Nanobody against an HPF/RaiA family ribosome-associated protein: what each change did at the interface

The residue that gives this site its character is a methionine standing exposed on a target helix, a greasy patch with charged neighbours on either side. The target is an HPF/RaiA family ribosome-associated protein from Rhizobacter sp., possibly a single domain of it.

Target sequence: MQIDIRPSNLALQPEHAERIMRRASFALSRLSSRIRRVEVRLADVNGPRGGIDKRCRVLLHLDRGDPMLVEEKGSDLLALIDRVMDRVGRAVHKRLGLVTQARHASRSDRLLAVA

Starting nanobody: QVQLVESGGGLVQAGDSLRLSCAASGRTAKNYMDGWFRQALGKEREFVAVIFSRSGKTYYTDSVKGRFTISRDNAKNTVYLQMNSLKPEDTAVYYCARKQLTVDDSGSHYRITDYWGQGTQVTVSS

Backbone model:
């Protein structure tokens, strides 16, 4: 599985990329054989002031079927990354019809999410 | 290209210790996450431990906390899993994995690439 990360109108800091790396591992690693590629697009959409000024779009290219798109907006880029990756994980599990270890692995996977 | 080679697996008795090693070769990025996963017979692969190259932060699954320690020797490009107080339920194939973060020539586009080892068997008899 390969993940491409493309910022627009913002400078991506190493901590943001590490957060994406960790959260994507939690959400997607068990499904990596079903995912060809992931695109993550991060943008600052409202200039210097505006409250909700960050957008994250995640496009998943699966081995079969139409790609999946998940989008979230927010003001805090790390919290935004967390929310979008959680939603991506749930959407992929639902799409693939998996009986999920997520119900029983959530404590350990929440520890992956804490940093 | 990165190749990962695990070693140090084997047959031990409950209460024993083992140290797994994962030697990485090939181009190493500045930012990466090394980890150990395991798969017991008839079960799904599960997360065991990870370590981040830049921050040094570590994370463990609950069932191994206090018994297992992940560490890294940067000079040898090698990650270790020290497994103490082993239990029969720790019996599994242990896989080393790396996610490497690279940036393109423009400095603005990032890529995360996964690498996996072939696995090493750990068997803990009662």
């Amino acid at each position: 599985m390969q993940i491409d990360i493309r910022p627009s109108n913002l400078a991506l800091q190493p901590e943001h990329a590490e957060r994406i790396m960790r959260r994507a591992s939690f959400a997607l690693s068990r499904l990596s054989s079903r995912i060809r590629r992931v695109e993550v697009r991060l943008a600052d959409v409202n200039g210097p002031r505006g409250g909700i000024d960050k957008r994250c779009r995640v496009l998943l290219h699966l081995d079969r079927g139409d790609p999946m798109l998940v989008e979230e907006k927010g003001s805090d880029l790390l919290a935004l990354i967390d929310r979008v990756m959680d939603r991506v994980g749930r959407a992929v599990h639902k799409r693939l019809g998996l009986v999920t270890q997520a119900r029983h692995a959530s404590r350990s996977d929440r520890l992956l999410a804490v940093a | 290209q990165v190749q990962l080679v695990e070693s140090g697996g084997g047959l031990v008795q409950a209460g024993d210790s083992l140290r797994l090693s994962c030697a990485a070769s090939g181009r190493t990025a500045k930012n990466y996450m090394d980890g150990w996963f395991r798969q017991a017979l008839g079960k799904e692969r599960e997360f065991v431990a990870v370590i981040f190259s830049r921050s040094g932060k570590t994370y463990y699954t609950d069932s191994v906390k206090g018994r297992f320690t992940i560490s890294r020797d940067n000079a040898k490009n090698t990650v270790y899993l020290q497994m103490n107080s082993l239990k029969p339920e720790d019996t599994a194939v242990y896989y080393c994995a790396r996610k490497q973060l690279t940036v393109d020539d423009s400095g603005s586009h990032y890529r995360i690439t996964d690498y996996w080892g072939q696995g090493t068997q750990v068997t803990v008899s009662s």

Numbering runs sequentially along each chain. The methionine is target Met21. Glu18 and Arg22 sit close to it on the helix, with Ala24 and Ser25 a little further along. Beside the helix runs an edge strand, target Gln2 to Pro7. In the starting model, the binder's CDR3 lies along that strand, pairing backbone to backbone with target Ile3 and Ile5, while CDR1 and CDR2 cover the helix. The structures and the binding effects below all come from a prediction model: presumably reasonable guesses, not measurements. "The parent" means the best design so far, and every variant is compared with it.

1. The first variant carried one CDR1 change, Asn31→Arg. Asn31 had only grazed target Glu18. The change is predicted to strengthen binding, so Arg31 was carried into the parent. In the new model Arg31 packed against target Pro14 and formed a salt bridge with target Glu18. Opposite charges meeting where there had been a marginal contact is the likely reason.

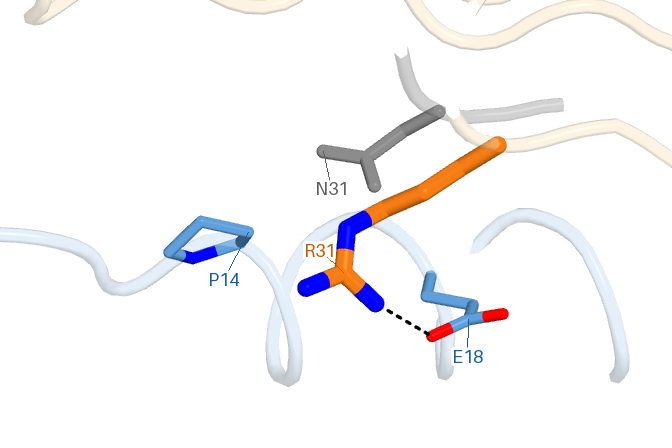
Asn31→Arg with target Pro14 and Glu18; the old side chain is gray, the new one orange and the target blue. Here and below, any dashes link polar atoms that lie close in one sampled model; some don't hold up in repeat predictions, and the text doesn't count them.

2. Two CDR3 changes came together here, Ser108→Thr and Thr113→Tyr. Ser108 had sat at the edge of target Ile5 and Pro7, and Thr113 near target Met1 and Gln2, neither with much contact. Computed binding went down sharply, and the parent stayed as it was. The model did not settle on a reliable placement for this variant, so there are no new contacts to interpret and no way to say which change did the harm.

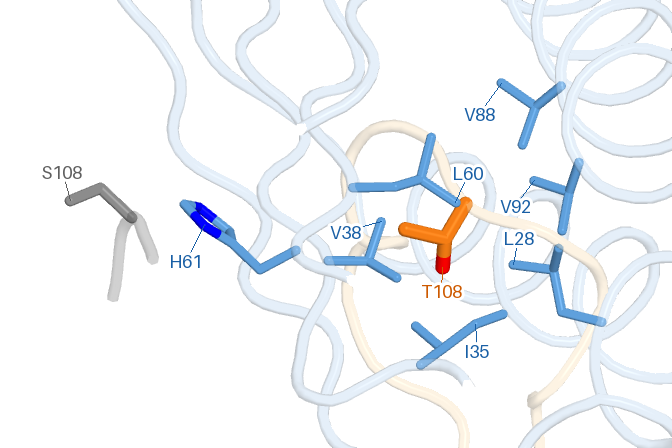
Ser108→Thr, with the variant laid onto the parent's pose, near target residues including Leu28, Ile35 and Leu60.

3. This variant paired Arg31→Asn in CDR1 with Lys99→Gly in CDR3. Arg31 held the salt bridge to target Glu18, and Lys99 lay over target Met21 and Ser25 with a hydrogen bond to target Ser29. The pair is predicted to be harmful, and the parent was kept. Asn31 fell back to light contact with target Glu18 and Met21, and Gly99 only grazed Met21. Glycine has no side chain to cover the helix, which probably contributed, though the two losses can't be separated.

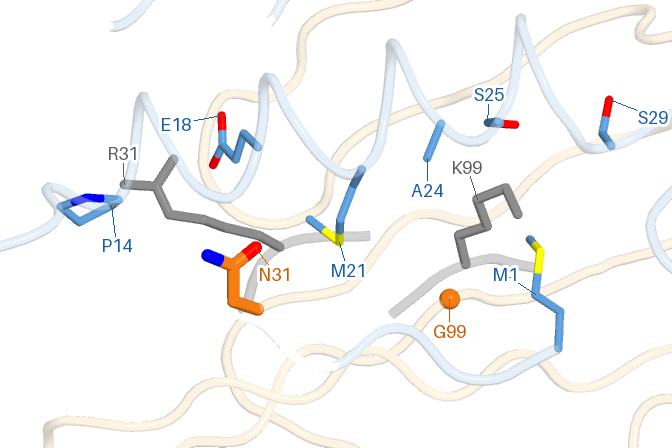
Lys99→Gly and Arg31→Asn, with target Glu18, Met21, Ser25 and Ser29 among the residues drawn.

4. Next came Lys99→Gln and Arg111→Gln, both in CDR3. Lys99 had the contacts just described. Arg111 packed on target Gln2 and made a salt bridge with target Asp4, although it also sat near the like charge of target Arg6. This variant is predicted to weaken binding, and the parent did not change. Gln99 still touched target Met21 but lost Ser25 and Ser29. Gln111 kept Gln2 and replaced the salt bridge with a hydrogen bond to Asp4. Swapping a charged pair for a neutral contact is a plausible part of the loss.

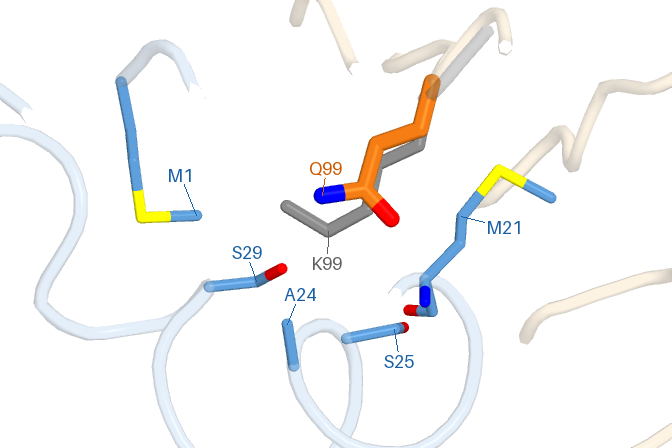
Lys99→Gln with target Met1, Met21, Ala24, Ser25 and Ser29.

5. Two neighbours in CDR3 changed, His109→Asn and Tyr110→His. His109 packed on target Arg6 and Pro7. Tyr110 packed on target Ile5, Leu12, Pro14 and Ala17, and its backbone paired with that of Ile5. Computed binding went up, and both changes joined the parent. Asn109 made only light contact with the strand. His110 kept the backbone pairing and its packing on Ile5 and Leu12, but gave up Pro14 and Ala17. Direct contact at these two positions shrank, so the contacts don't explain the gain, and the credit stays shared.

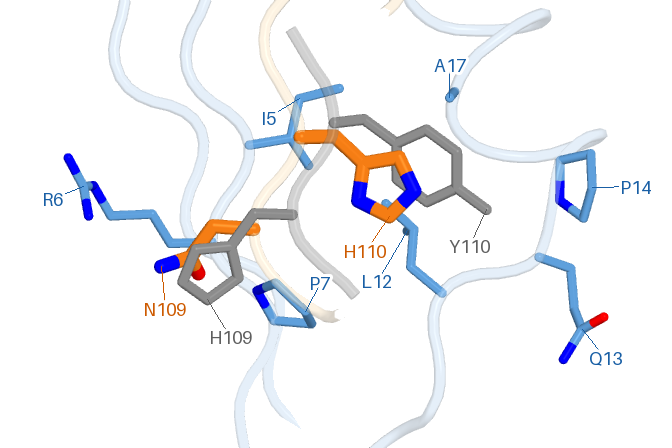
Tyr110→His and His109→Asn, with target Ile5, Leu12, Pro14 and Ala17 among the residues drawn.

6. Two tryptophans went in, Arg31→Trp in CDR1 and Tyr59→Trp in CDR2. Arg31 packed on target Pro14 and paired with Glu18, while Tyr59 packed on target Arg22. The double change is predicted to be very harmful, and the parent held. Trp31 still packed on Pro14 but had no charge to offer Glu18, and Trp59 still packed on Arg22. Binder Met33 also lost its contact with Arg22. These are modest differences, and they don't account for so large a drop.

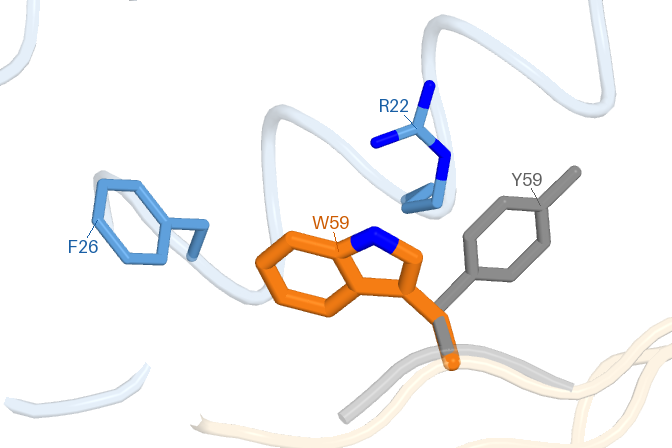
Tyr59→Trp with target Arg22 and Phe26.

7. This one combined Phe52→Asn in CDR2 with Asp114→Leu at the far end of CDR3. Phe52 packed on target Glu18, Met21 and Arg22. Asp114 packed on target Met1, and its backbone paired with Met1's. Binding is predicted to weaken greatly, so neither change was kept. Asn52 had no steady contact with the target, Leu114 kept only the backbone pairing, and the whole pose shifted, costing Arg31 its hold on Pro14 and Glu18. A small polar side chain probably can't replace an aromatic ring over Met21, but Leu114 may share the blame.

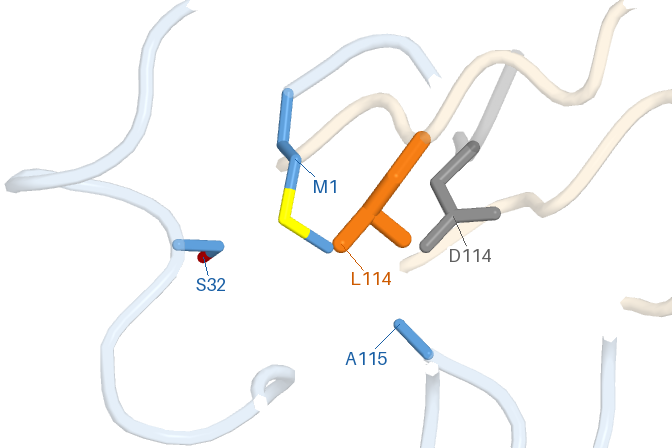
Asp114→Leu with target Met1, Ser32 and Ala115.

8. Two CDR3 changes again, Lys99→Met and Asp114→Glu. In this parent Lys99 lay over target Met21, Ala24 and Ser25, and Asp114 sat on Met1 as before. The pair is predicted to be helpful, and both changes went into the parent. Met99 covered the same three helix residues. Glu114 kept everything Asp114 had and added a hydrogen bond to target Ser29, while binder Glu44 lost its salt bridge with target Arg30. A nonpolar side chain likely suits Met21 and Ala24 better than a charged one, but how much each change gave is unknown.

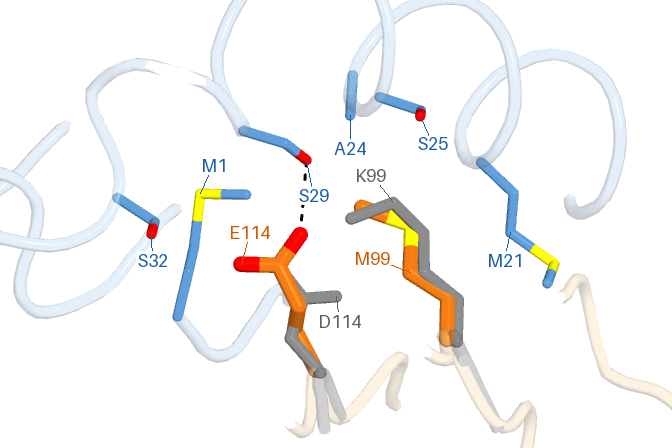
Lys99→Met and Asp114→Glu, with target Met1, Met21, Ala24 and Ser29 among the residues drawn.

9. Tyr59→Trp came up again, this time with Leu101→Val in CDR3. Tyr59 packed on target Arg22 and Leu101 on target Ala17. The combination is predicted to be harmless, with no real difference either way, and the parent stayed. Trp59 kept Arg22, while Val101 moved its contact from Ala17 to Met21. One aromatic ring replaced another and one nonpolar side chain replaced another, which probably explains the flat result.

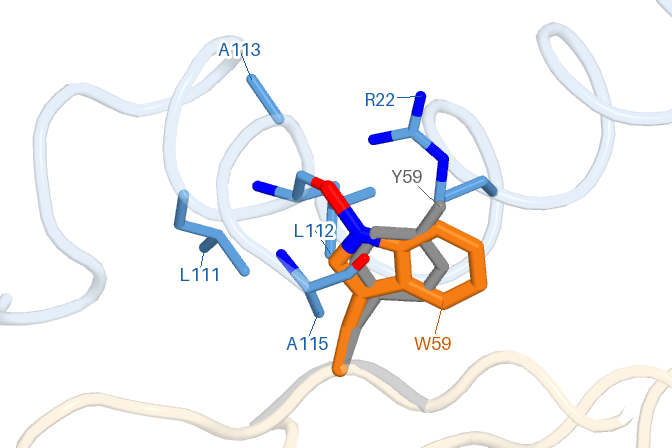
Tyr59→Trp, with the old binder laid onto the new pose, near target Arg22, Leu111 and Ala115.

10. Here Arg31→Ser was joined by Ser108→Lys. Arg31 held target Pro14 and Glu18, and Ser108 lightly touched Ile5 and Pro7. Computed binding came out about level, so the parent was left alone. Ser31 only grazed Glu18 and Met21, and Lys108 touched the same two residues as the serine had. The salt bridge was lost at no net cost. Either it matters less in this parent or something else made up for it, and the contacts don't say which.

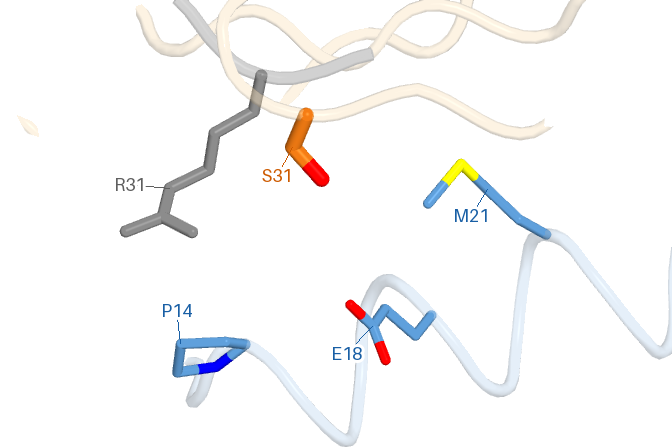
Arg31→Ser with target Pro14, Glu18 and Met21.

11. A single CDR1 change, Met33→Ile. Met33 packed on target Met21 and Arg22. The swap is predicted to weaken binding, and Met33 was retained. Ile33 touched the same two residues, and a few neighbours even picked up contacts, though Phe52 lost Glu18. The contacts don't explain the result. Isoleucine is stiffer and shorter in reach than methionine, which may matter.

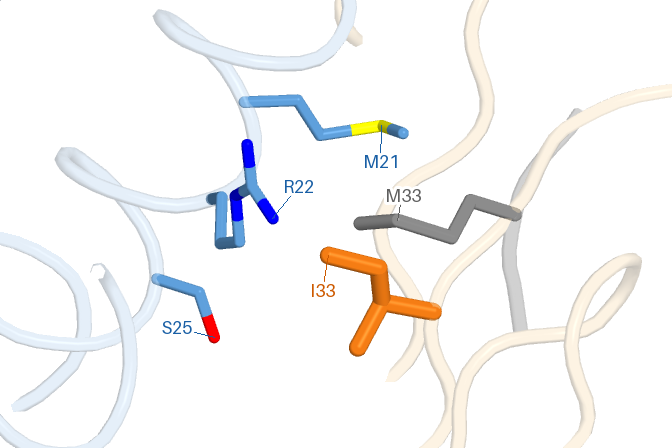
Met33→Ile with target Met21, Arg22 and Ser25.

12. His110→Phe and Arg111→Tyr were made together in CDR3. His110 packed on target Ile5 and Leu12, and Arg111 held Gln2 and the salt bridge to Asp4. Computed binding went down, and the parent stood. Phe110 actually gained Pro14 and Ala17 while keeping its backbone pairing. Tyr111 still packed on Asp4 but lost Gln2 and the charge pairing. That lost charge is the likelier culprit, though the pair was never split.

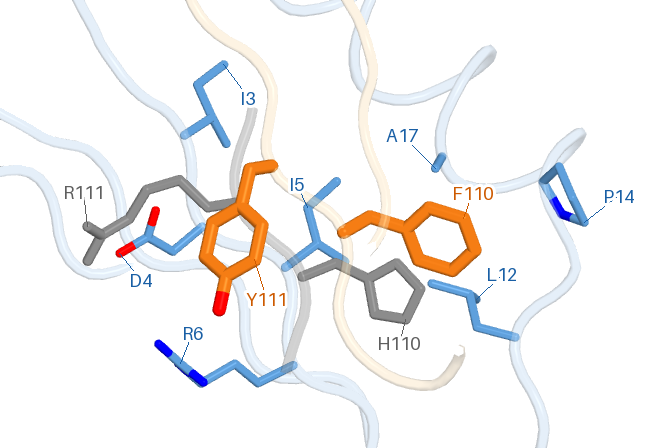
His110→Phe and Arg111→Tyr, with target Asp4, Ile5, Leu12 and Pro14 among the residues drawn.

13. Glu114→Tyr was tried alone. Glu114 packed on target Met1, paired with it through the backbone, and hydrogen-bonded to Ser29. The change is predicted to be harmful, and Glu114 stayed. Tyr114 kept Met1 and added Ile3, but the bond to Ser29 was gone and Met99 lost Ala24 and Ser25. The larger ring probably disturbed its surroundings more than it helped.

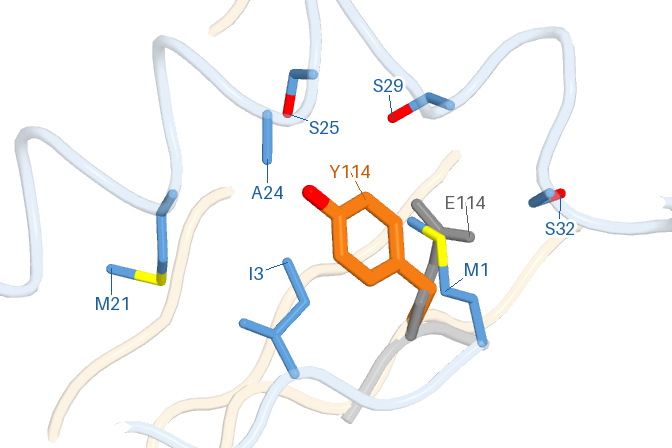
Glu114→Tyr, with target Met1, Ile3, Ala24 and Ser29 among the residues drawn.

14. This variant had Arg111→Glu and Thr113→Ser. Arg111 was still paired with target Asp4 and packed on Gln2, while Thr113 barely reached Met1. Binding is predicted to weaken, and the parent remained. Glu111 kept Gln2, with a hydrogen bond, but now faced Asp4 with the same negative charge. Ser113 changed nothing visible. Repulsion at Asp4 is the probable reason.

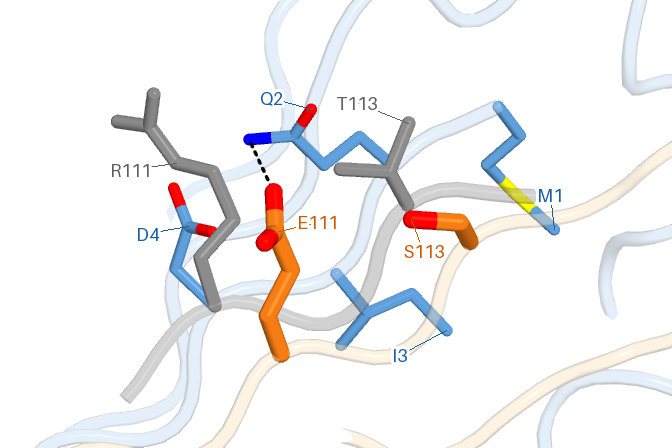
Arg111→Glu and Thr113→Ser with target Met1, Gln2, Ile3 and Asp4.

15. Two nonpolar swaps in CDR3, Leu101→Ile and Ile112→Leu. Leu101 packed on target Ala17. Ile112 packed on Ile3, Ile5, Ile20 and Met21, with its backbone paired to Ile3. The double change is predicted to be strongly harmful, and the parent was unchanged. Ile101 gained Glu18 and Met21, and Leu112 kept every contact Ile112 had. The listed contacts don't explain the loss; a poorer fit in a crowded nonpolar spot is only a guess.

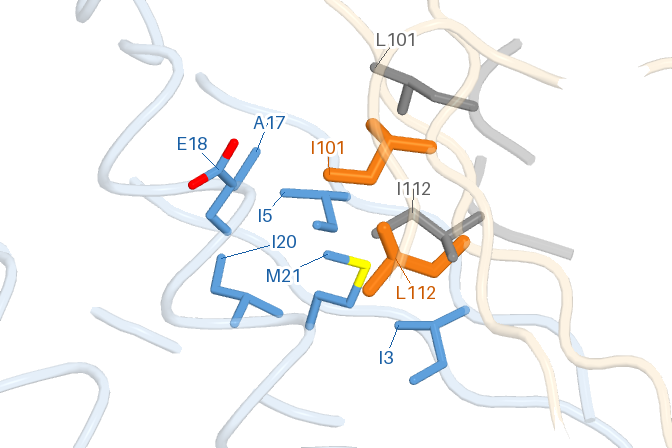
Ile112→Leu and Leu101→Ile, with target Ile3, Ala17, Ile20 and Met21 among the residues drawn.

The best design overall is therefore the parent from variant 8, carrying Asn31→Arg, Lys99→Met, His109→Asn, Tyr110→His and Asp114→Glu. It is predicted to bind far better than the starting nanobody.

Final sequence: QVQLVESGGGLVQAGDSLRLSCAASGRTAKRYMDGWFRQALGKEREFVAVIFSRSGKTYYTDSVKGRFTISRDNAKNTVYLQMNSLKPEDTAVYYCARMQLTVDDSGSNHRITEYWGQGTQVTVSS

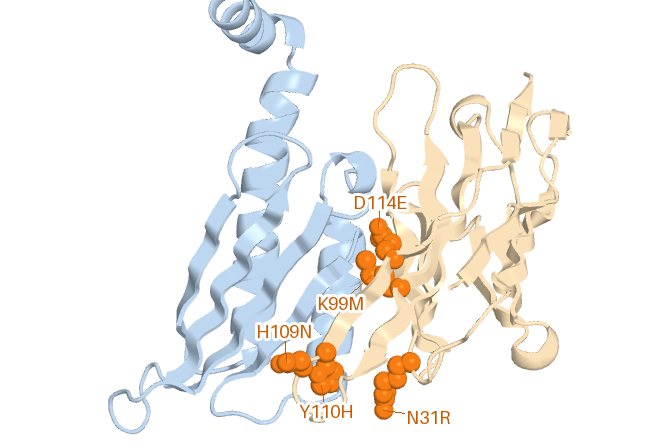
The whole final complex, target pale blue and binder pale orange, with the side chains that differ from the start as orange spheres.

What this target wants, as far as the predictions go, is a nonpolar cover over Met21 and well-placed charges around it. At 99 they favor methionine over lysine, and glycine or glutamine did worse than lysine, always with a second change present. Methionine at 33 is favored over isoleucine on its own evidence. Phe52 and Ile112 look worth keeping, though each was tested only in a pair. At 111 they favor a positive side chain facing Asp4: glutamine, tyrosine and glutamate all came with predicted losses, each alongside another change. At 114, glutamate reaching Ser29 is favored, and tyrosine there was harmful by itself. Arginine at 31 helped alone early on, but serine with Lys108 later cost nothing, so treat it as useful rather than essential. Position 59 accepted tryptophan in one pairing. The things to avoid are a negative charge near Asp4, small or polar side chains over Met21, and bulk at 114.